The target is large ribosomal subunit protein uL22 from Mycoplasma genitalium.

Target sequence: MIAFAKQYRVHISPQKARLVCQLIVGKKINDAQNILLNTPKKAAYFLTKLLNSAISNATNNHGMSGDLLYVFECVANQGPSMKRTIARAKGSGSVLTKRSSNLVIKLSDNPNERKLLLTQQKELVKKRTMGHKKEKAKQKQKQQ

Starting minibinder sequence: SEDEYWRIFEEYLDLIEEYGSEEHIEEGAIRFLAFLDRVDDGEDLTLEDLREIFEEVMDEVNN

Here is the predicted structure of the unmutated complex.
């Protein structure tokens, strides 16, 4: 069973939001909340609010047990950017670009799916390590 | 620039994945996010300040 929450045009950069997402994917909701408490307020604030909304949706609307809930998916897509041109700054004058993100958190209560997710994360880490060695080999032996 | 900060962070992750634990990856990521917030707030921070932060995490991995 999947429960989710979304929020659009959130004032956090997609890069920061994606890094926070990486920290909480696969975690039980209690562990995810603890990670967010330790995360700097700017980055954590929006994702904490969104996580709490997803938890309330899971428990209130879907009847899911909080003990089984884990973060199944956390996605940050680029939202509209705004350039700030009205500043009367002292001509030190960079155009300020305000990034925004469209955020989605999905929660699941299926422990078998959580096991698969954690296994896939471990395999992805192994691929990155082997990929660094293979990239050097491919660059030297580009054949065919 | 901010692109250089992200490159240093990815270099750090490669080292931590080879020698460290998942807890050290999380700690490094949290410290990197705090560094980026301090830069956004206008603190005068350099690439060497960032490298010192990651070296501190690597020292904890080795101990």
């Amino acid at each position: 069973m999947i429960a989710f929450a979304k929020q659009y045009r959130v004032h956090i950069s997609p890069q920061k939001a994606r890094l926070v997402c990486q920290l909480i994917v696969g975690k039980k909701i209690n562990d995810a909340q603890n990670i967010l408490l330790n995360t700097p307020k700017k980055a954590a604030y929006f994702l904490t609010k969104l996580l709490n909304s997803a938890i309330s949706n899971a428990t209130n609307n879907h009847g899911m047990s909080g003990d089984l809930l884990y973060v199944f998916e956390c996605v940050a897509n680029q939202g509209p950017s705004m350039k700030r041109t009205i500043a009367r700054a002292k001509g030190s004058g960079s155009v300020l670009t305000k990034r925004s993100s469209n955020l989605v958190i999905k929660l699941s209560d299926n422990p078998n799916e959580r096991k698969l997710l954690l296994t896939q994360q471990k395999e992805l880490v192994k691929k990155r390590t082997m990929g660094h060695k293979k990239e050097k080999a491919k660059q030297k032996q580009k054949q065919q | 620039s901010e692109d250089e900060y992200w490159r240093i962070f990815e270099e750090y992750l490669d080292l931590i994945e080879e020698y460290g634990s998942e807890e050290h990856i999380e700690e490094g990521a949290i410290r990197f996010l705090a560094f980026l917030d301090r830069v956004d707030d206008g603190e005068d921070l350099t690439l060497e300040d960032l490298r010192e932060i990651f070296e501190e995490v690597m020292d904890e991995v080795n101990n």

Every structure and effect described here comes from a computed model of the complex, not from measurement.

The first variant carries A34E, in the binder's second helix, and its predicted affinity is about the same as that of the starting design. A34 only grazes target P40. The longer glutamate lies more fully against that proline, but the extra contact brings no evident benefit. The starting design remains the template, the best design so far and the one that receives the next change.

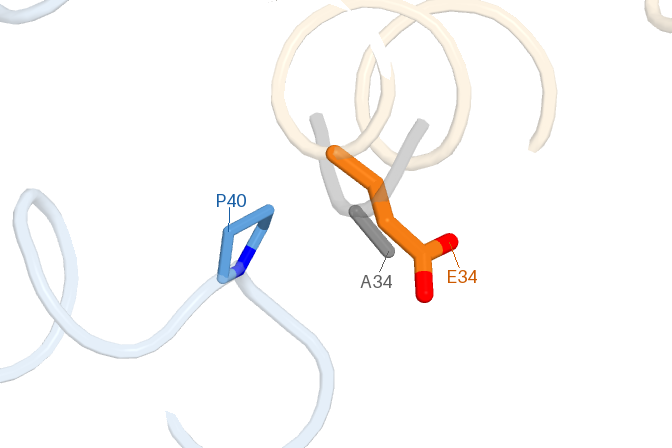
A34E beside target P40, with the old side chain in gray, the new one in orange and the target residue in blue. Only one of the repeated predictions is pictured each time, with dashes for its possible hydrogen bonds; the discussion ignores those that don't recur across predictions.

W6N, in the first helix, lowers predicted affinity. The tryptophan rests against Q15 and L19 on a target helix, whereas the asparagine variant cannot be placed reliably, so its contacts are unknown. A small polar amide is probably a poor substitute for a broad ring lying over a leucine. The template keeps W6.

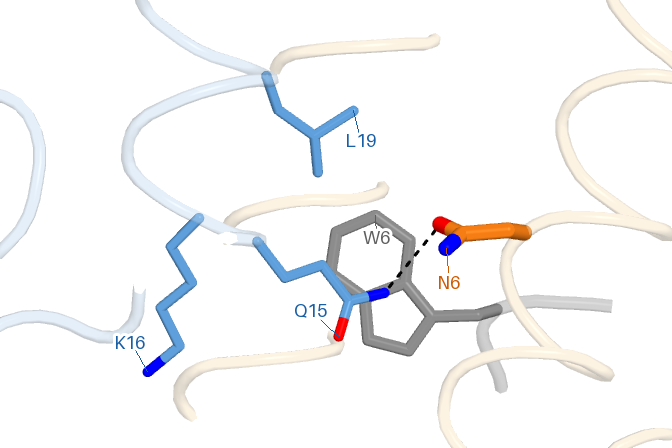
W6N with target Q15, K16 and L19.

With E26I, in the second helix, predicted affinity is higher. The glutamate forms a salt bridge with target K27, but it also lies against the hydrophobic target residues L23 and I35. Isoleucine gives up the bridge and touches that pair only lightly, while binder L33 gains a contact with target A43. The likely reading is that this patch prefers a nonpolar neighbour to a charge, even at the cost of an ion pair. E26I enters the template.

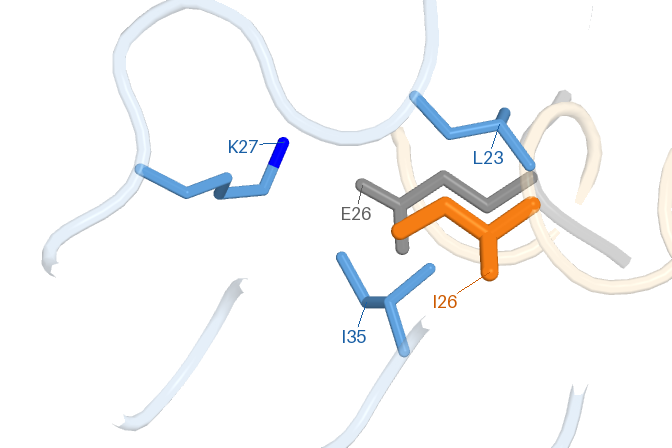
E26I among target L23, K27 and I35.

D14N, in the first helix, leaves predicted affinity essentially unchanged. In the starting design D14 has a salt bridge to target R128 and a hydrogen bond to target H132, but in the current template it merely brushes R128. Asparagine makes similarly faint contact with both. The charge here seems to contribute little, and the change is not carried forward.

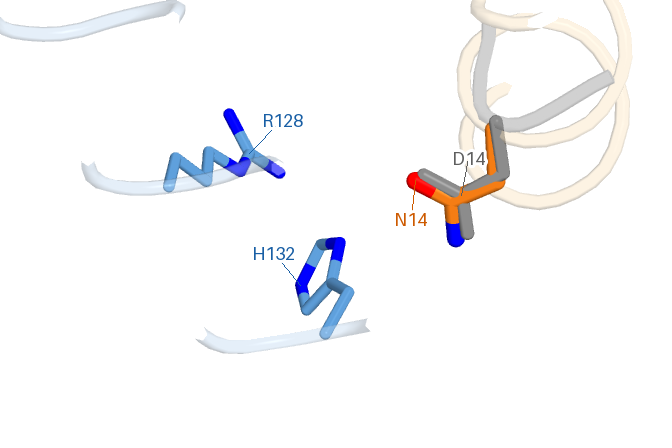
D14N near target R128 and H132.

One turn along the same helix, E17D gives lower predicted affinity. E17 reaches a helix near the target's C terminus, forming a salt bridge with R128 and a hydrogen bond with T129. Aspartate still sits against target T129 but makes neither polar interaction. Since the charge is the same and the side chain is one methylene shorter, reach appears to be what matters. E17 stays.

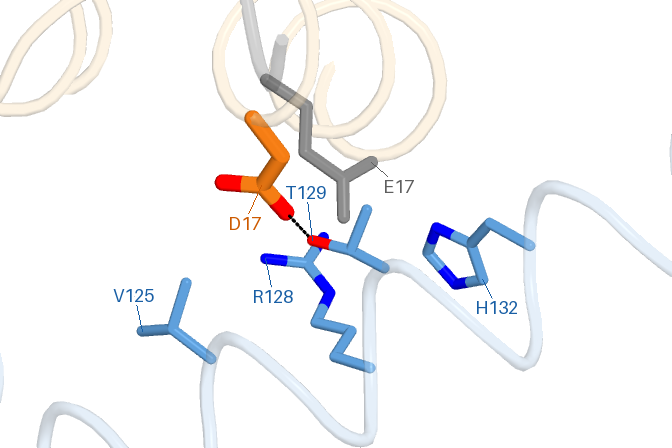
E17D with target V125, R128, T129 and H132.

I26K revisits the second helix, and predicted affinity is much lower. Where the isoleucine lightly touches target L23 and I35, lysine lies along L23 alone. It returns a charge to a hydrophobic patch, and this time a positive one close to target K27. That would account for the order at this position: nonpolar isoleucine first, then glutamate, which can pair with K27, while lysine, which may be repelled, is heavily penalized. The template retains I26.

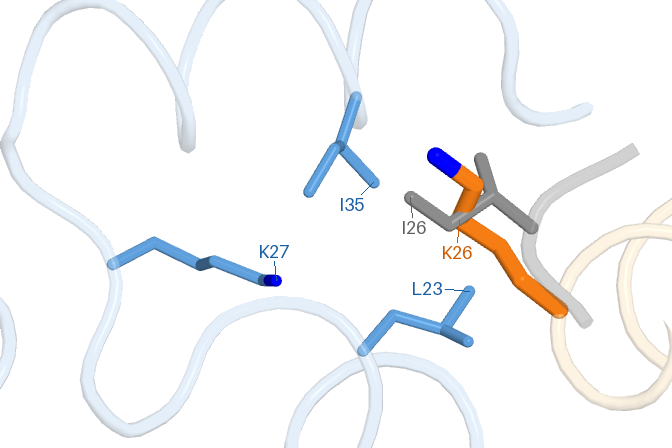
I26K among target L23, K27 and I35.

The next variant, D14I, has higher predicted affinity than the template. In place of the aspartate's glancing contact with target R128, isoleucine settles against target H132. Elsewhere, binder E18 comes against target T129, and binder I26 sits more closely on target I35. Because asparagine made no difference here, the gain probably comes from adding nonpolar surface beside the histidine ring more than from removing a charge. D14I joins E26I in the template.

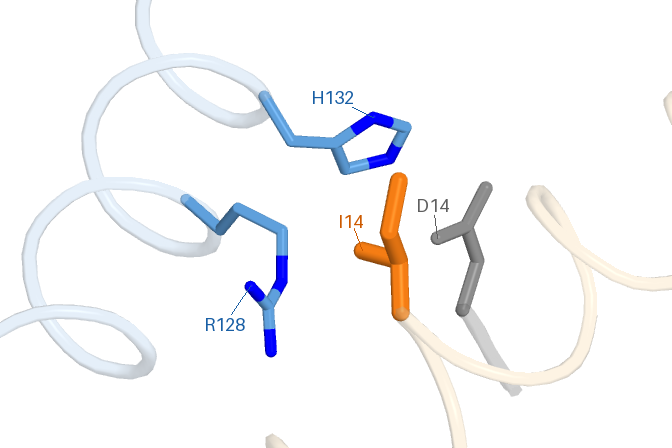
D14I near target R128 and H132.

L33V, in the second helix, lowers predicted affinity sharply. The leucine spans K16 and L19 on the target helix and P40 in a neighbouring target loop. Valine keeps L19 and P40 but falls short of K16, and the contact between binder E18 and target T129 also disappears. A shorter, beta-branched residue probably underfills this site, and it is also less at home in a helix. L33 is kept.

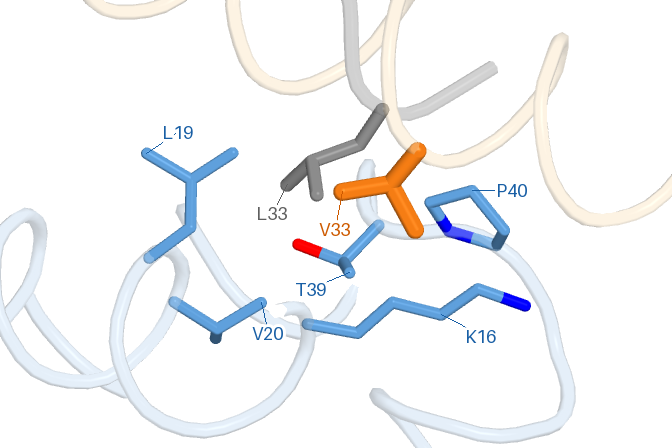
L33V with target K16, L19, V20, T39 and P40.

Predicted affinity is also far lower with the larger side chain of L33F. The model finds no dependable binding arrangement for this variant, so there is nothing to compare with leucine's contacts to target K16, L19 and P40. Hydrophobicity alone seems insufficient, and the rigid ring may be too bulky for the space between the target's helix and loop. The template is unchanged.

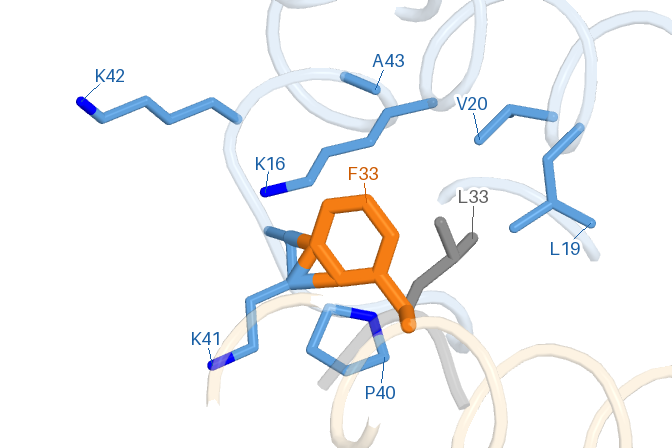
L33F with target K16, L19, V20 and the stretch from P40 to A43.

W6N is now made on the template containing I14 and I26, where predicted affinity is much lower. The tryptophan here covers target Q15, K16 and L19, while asparagine offers just a hydrogen bond to Q15, and the binder shifts. Some new contacts form, such as binder E2 with target Q15, but binder E17 loses its salt bridge to target R128 and binder I30 leaves target N38. This suggests that the ring helps position the whole binder. W6 stays.

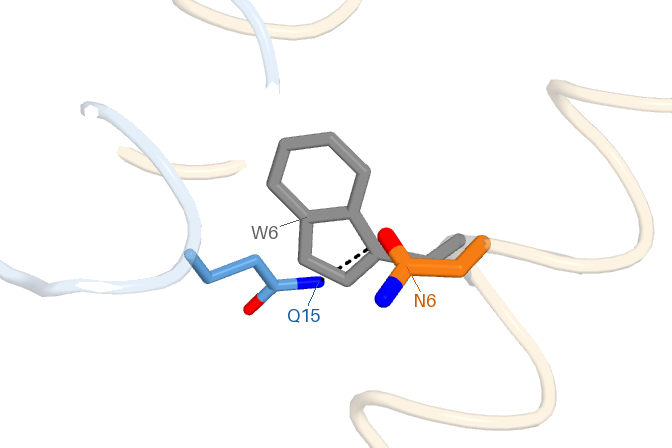
W6N beside target Q15, with the old binder superimposed on the new pose.

Putting an acid at that position, W6D, likewise gives far lower predicted affinity. The ring's contacts with target Q15, K16 and L19 give way to faint ones with target R18 and Q22, and the binder moves again. Binder E2 gains a salt bridge to target R18, but binder I14 parts from target H132 and binder E17 from target V125 and R128. Neither small polar residue appears able to replace the large aromatic surface, and the change is dropped.

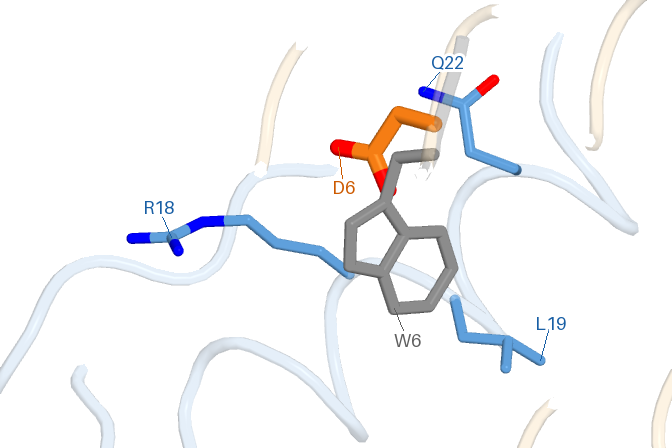
W6D with target R18, L19 and Q22, the old binder superimposed on the new pose.

For L33K, predicted affinity falls far below the template's. Leucine's fit against target K16, L19 and P40 is exchanged for a complex too uncertain to interpret. Plausibly, lysine brings a positive charge into a largely nonpolar site flanked by the target's own K16, K41 and K42. Leucine remains, preferred over a smaller, a larger and a charged replacement.

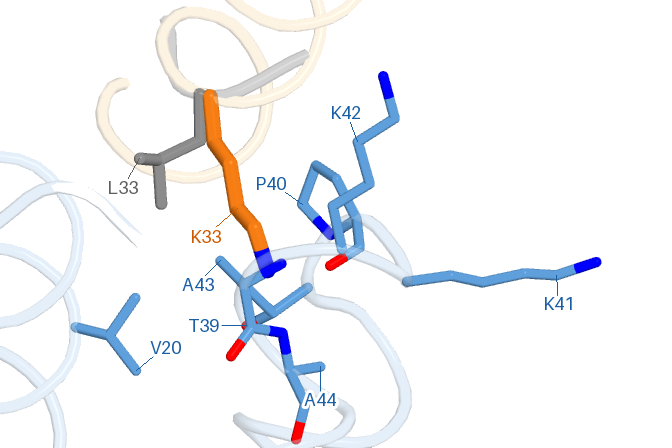
L33K overlaid on the earlier design's pose, with target V20 and the stretch from T39 to A44.

A29W, one turn earlier in the second helix, makes predicted affinity much lower. The alanine's methyl group tucks against target L19 and L23, and with tryptophan there the binder has no well-defined placement. The two helices probably approach too closely at this point to admit an indole, however hydrophobic the surroundings. A29 is retained.

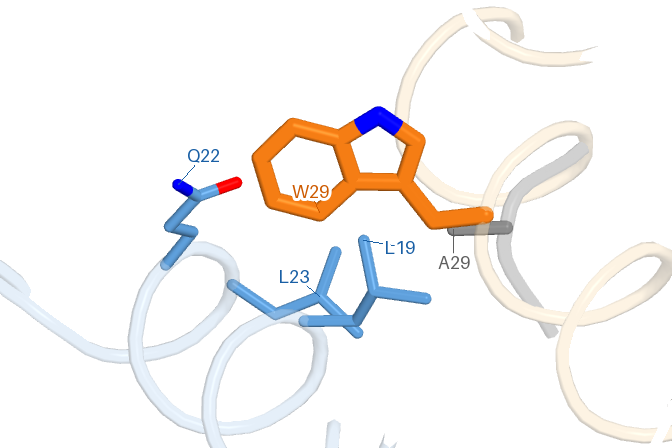
A29W facing target L19, Q22 and L23.

Farther along that helix, L36W lowers predicted affinity. Leucine leans on target K16, and tryptophan keeps that contact while adding target Q15. Across the interface, however, binder E17 loses target V125, and binder E18 loses both its contact with target T129 and its salt bridge to target K133. The added bulk may gain local contact at the expense of the first helix's fit. The template keeps L36.

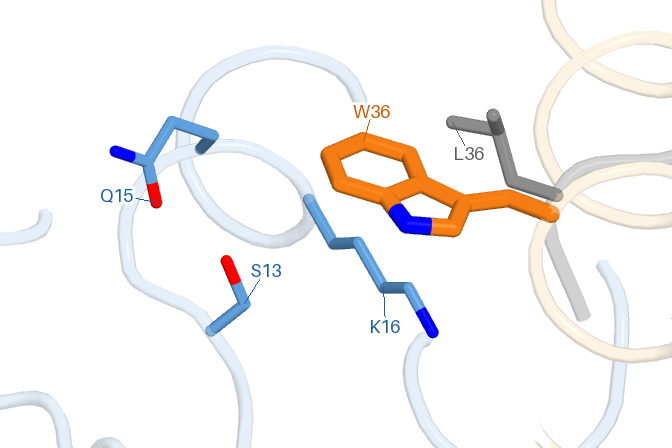
L36W with target S13, Q15 and K16.

With F32A, also in the second helix, predicted affinity is far lower. Both phenylalanine and alanine contact target L19, so the local partner alone does not explain the result. The binder does shift: its W6 moves from target Q15 to R18 and Q22, its I14 leaves target H132, and its E17 leaves target V125. The phenyl ring may brace the binder's helices so that they meet both parts of the site together. F32 stays.

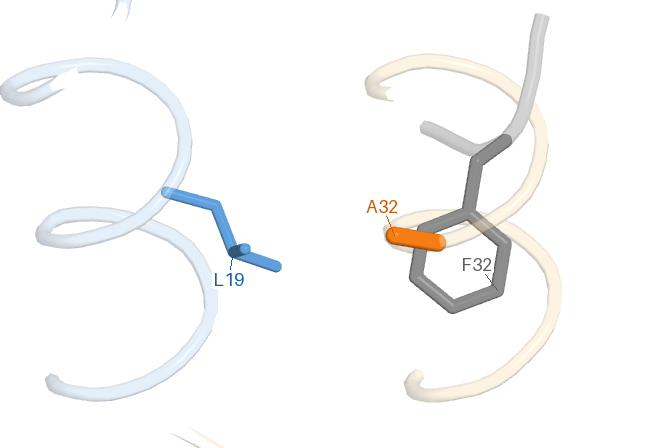
F32A beside target L19.

E18A, in the first helix, gives much higher predicted affinity. The glutamate lies against target T129 and K133 and forms a salt bridge with the lysine. Alanine gives up K133, keeps T129 and adds target H132, while the adjacent binder residue Y19 also comes against H132. The small side chain probably lets this target helix draw closer, and that fit seems to be worth more than the ion pair. E18A is carried forward.

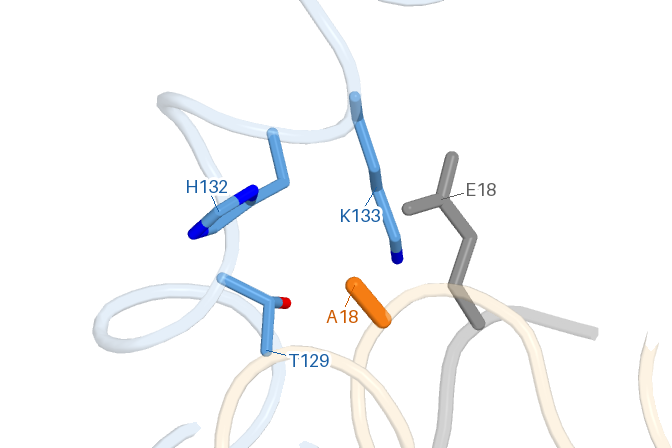
E18A with target T129, H132 and K133.

The best design overall combines D14I, E18A and E26I, and its predicted affinity is far higher than that of the starting design, with a confidently modelled interface.

Final sequence: SEDEYWRIFEEYLILIEAYGSEEHIIEGAIRFLAFLDRVDDGEDLTLEDLREIFEEVMDEVNN

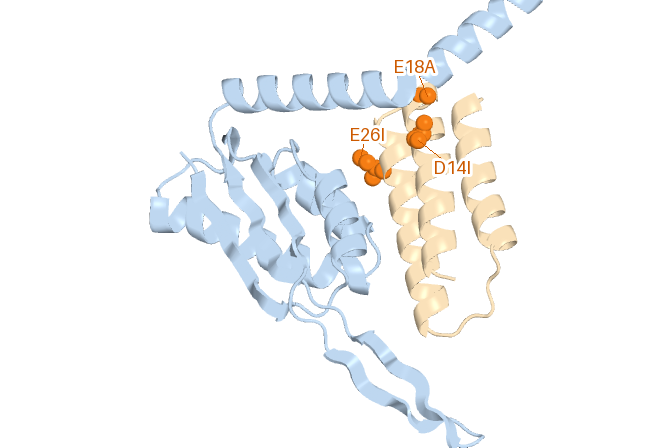
The whole final complex, with the target in pale blue, the binder in pale orange and the side chains that differ from the start as orange spheres.

The predictions favor a binder that holds two parts of this target at once. The first centres on target L19, which is surrounded by binder W6, F9, A29, F32 and L33. Size and shape matter here: the preference is for large aromatics at binder positions 6 and 32, a small residue at 29 and leucine at 33, with leucine also preferred to tryptophan at nearby 36. Binder position 26 does best with a nonpolar side chain facing target I35. Around this core, binder E22 pairs with target K27, binder D37 and D40 with target K16, and binder D41 with target K42, although no variant tests these bridges.

The second part is the target helix running from V125 to K136. There the predictions favor a glutamate at binder position 17, long enough to reach target R128, and an alanine at 18, which sits with binder Y19 against target H132. Isoleucine is favored at binder position 14, though it is not among the main contacts of the final model. The changes to avoid are small side chains in place of the binder's aromatics at 6 and 32, added bulk at 29, 33 or 36, shortening at 17 or 33, and lysine at 26 or 33. Although the site is rich in positive charge, an acid is not always the best partner for it: at binder positions 18 and 26, predicted affinity is higher when a salt bridge gives way to a nonpolar side chain of suitable size.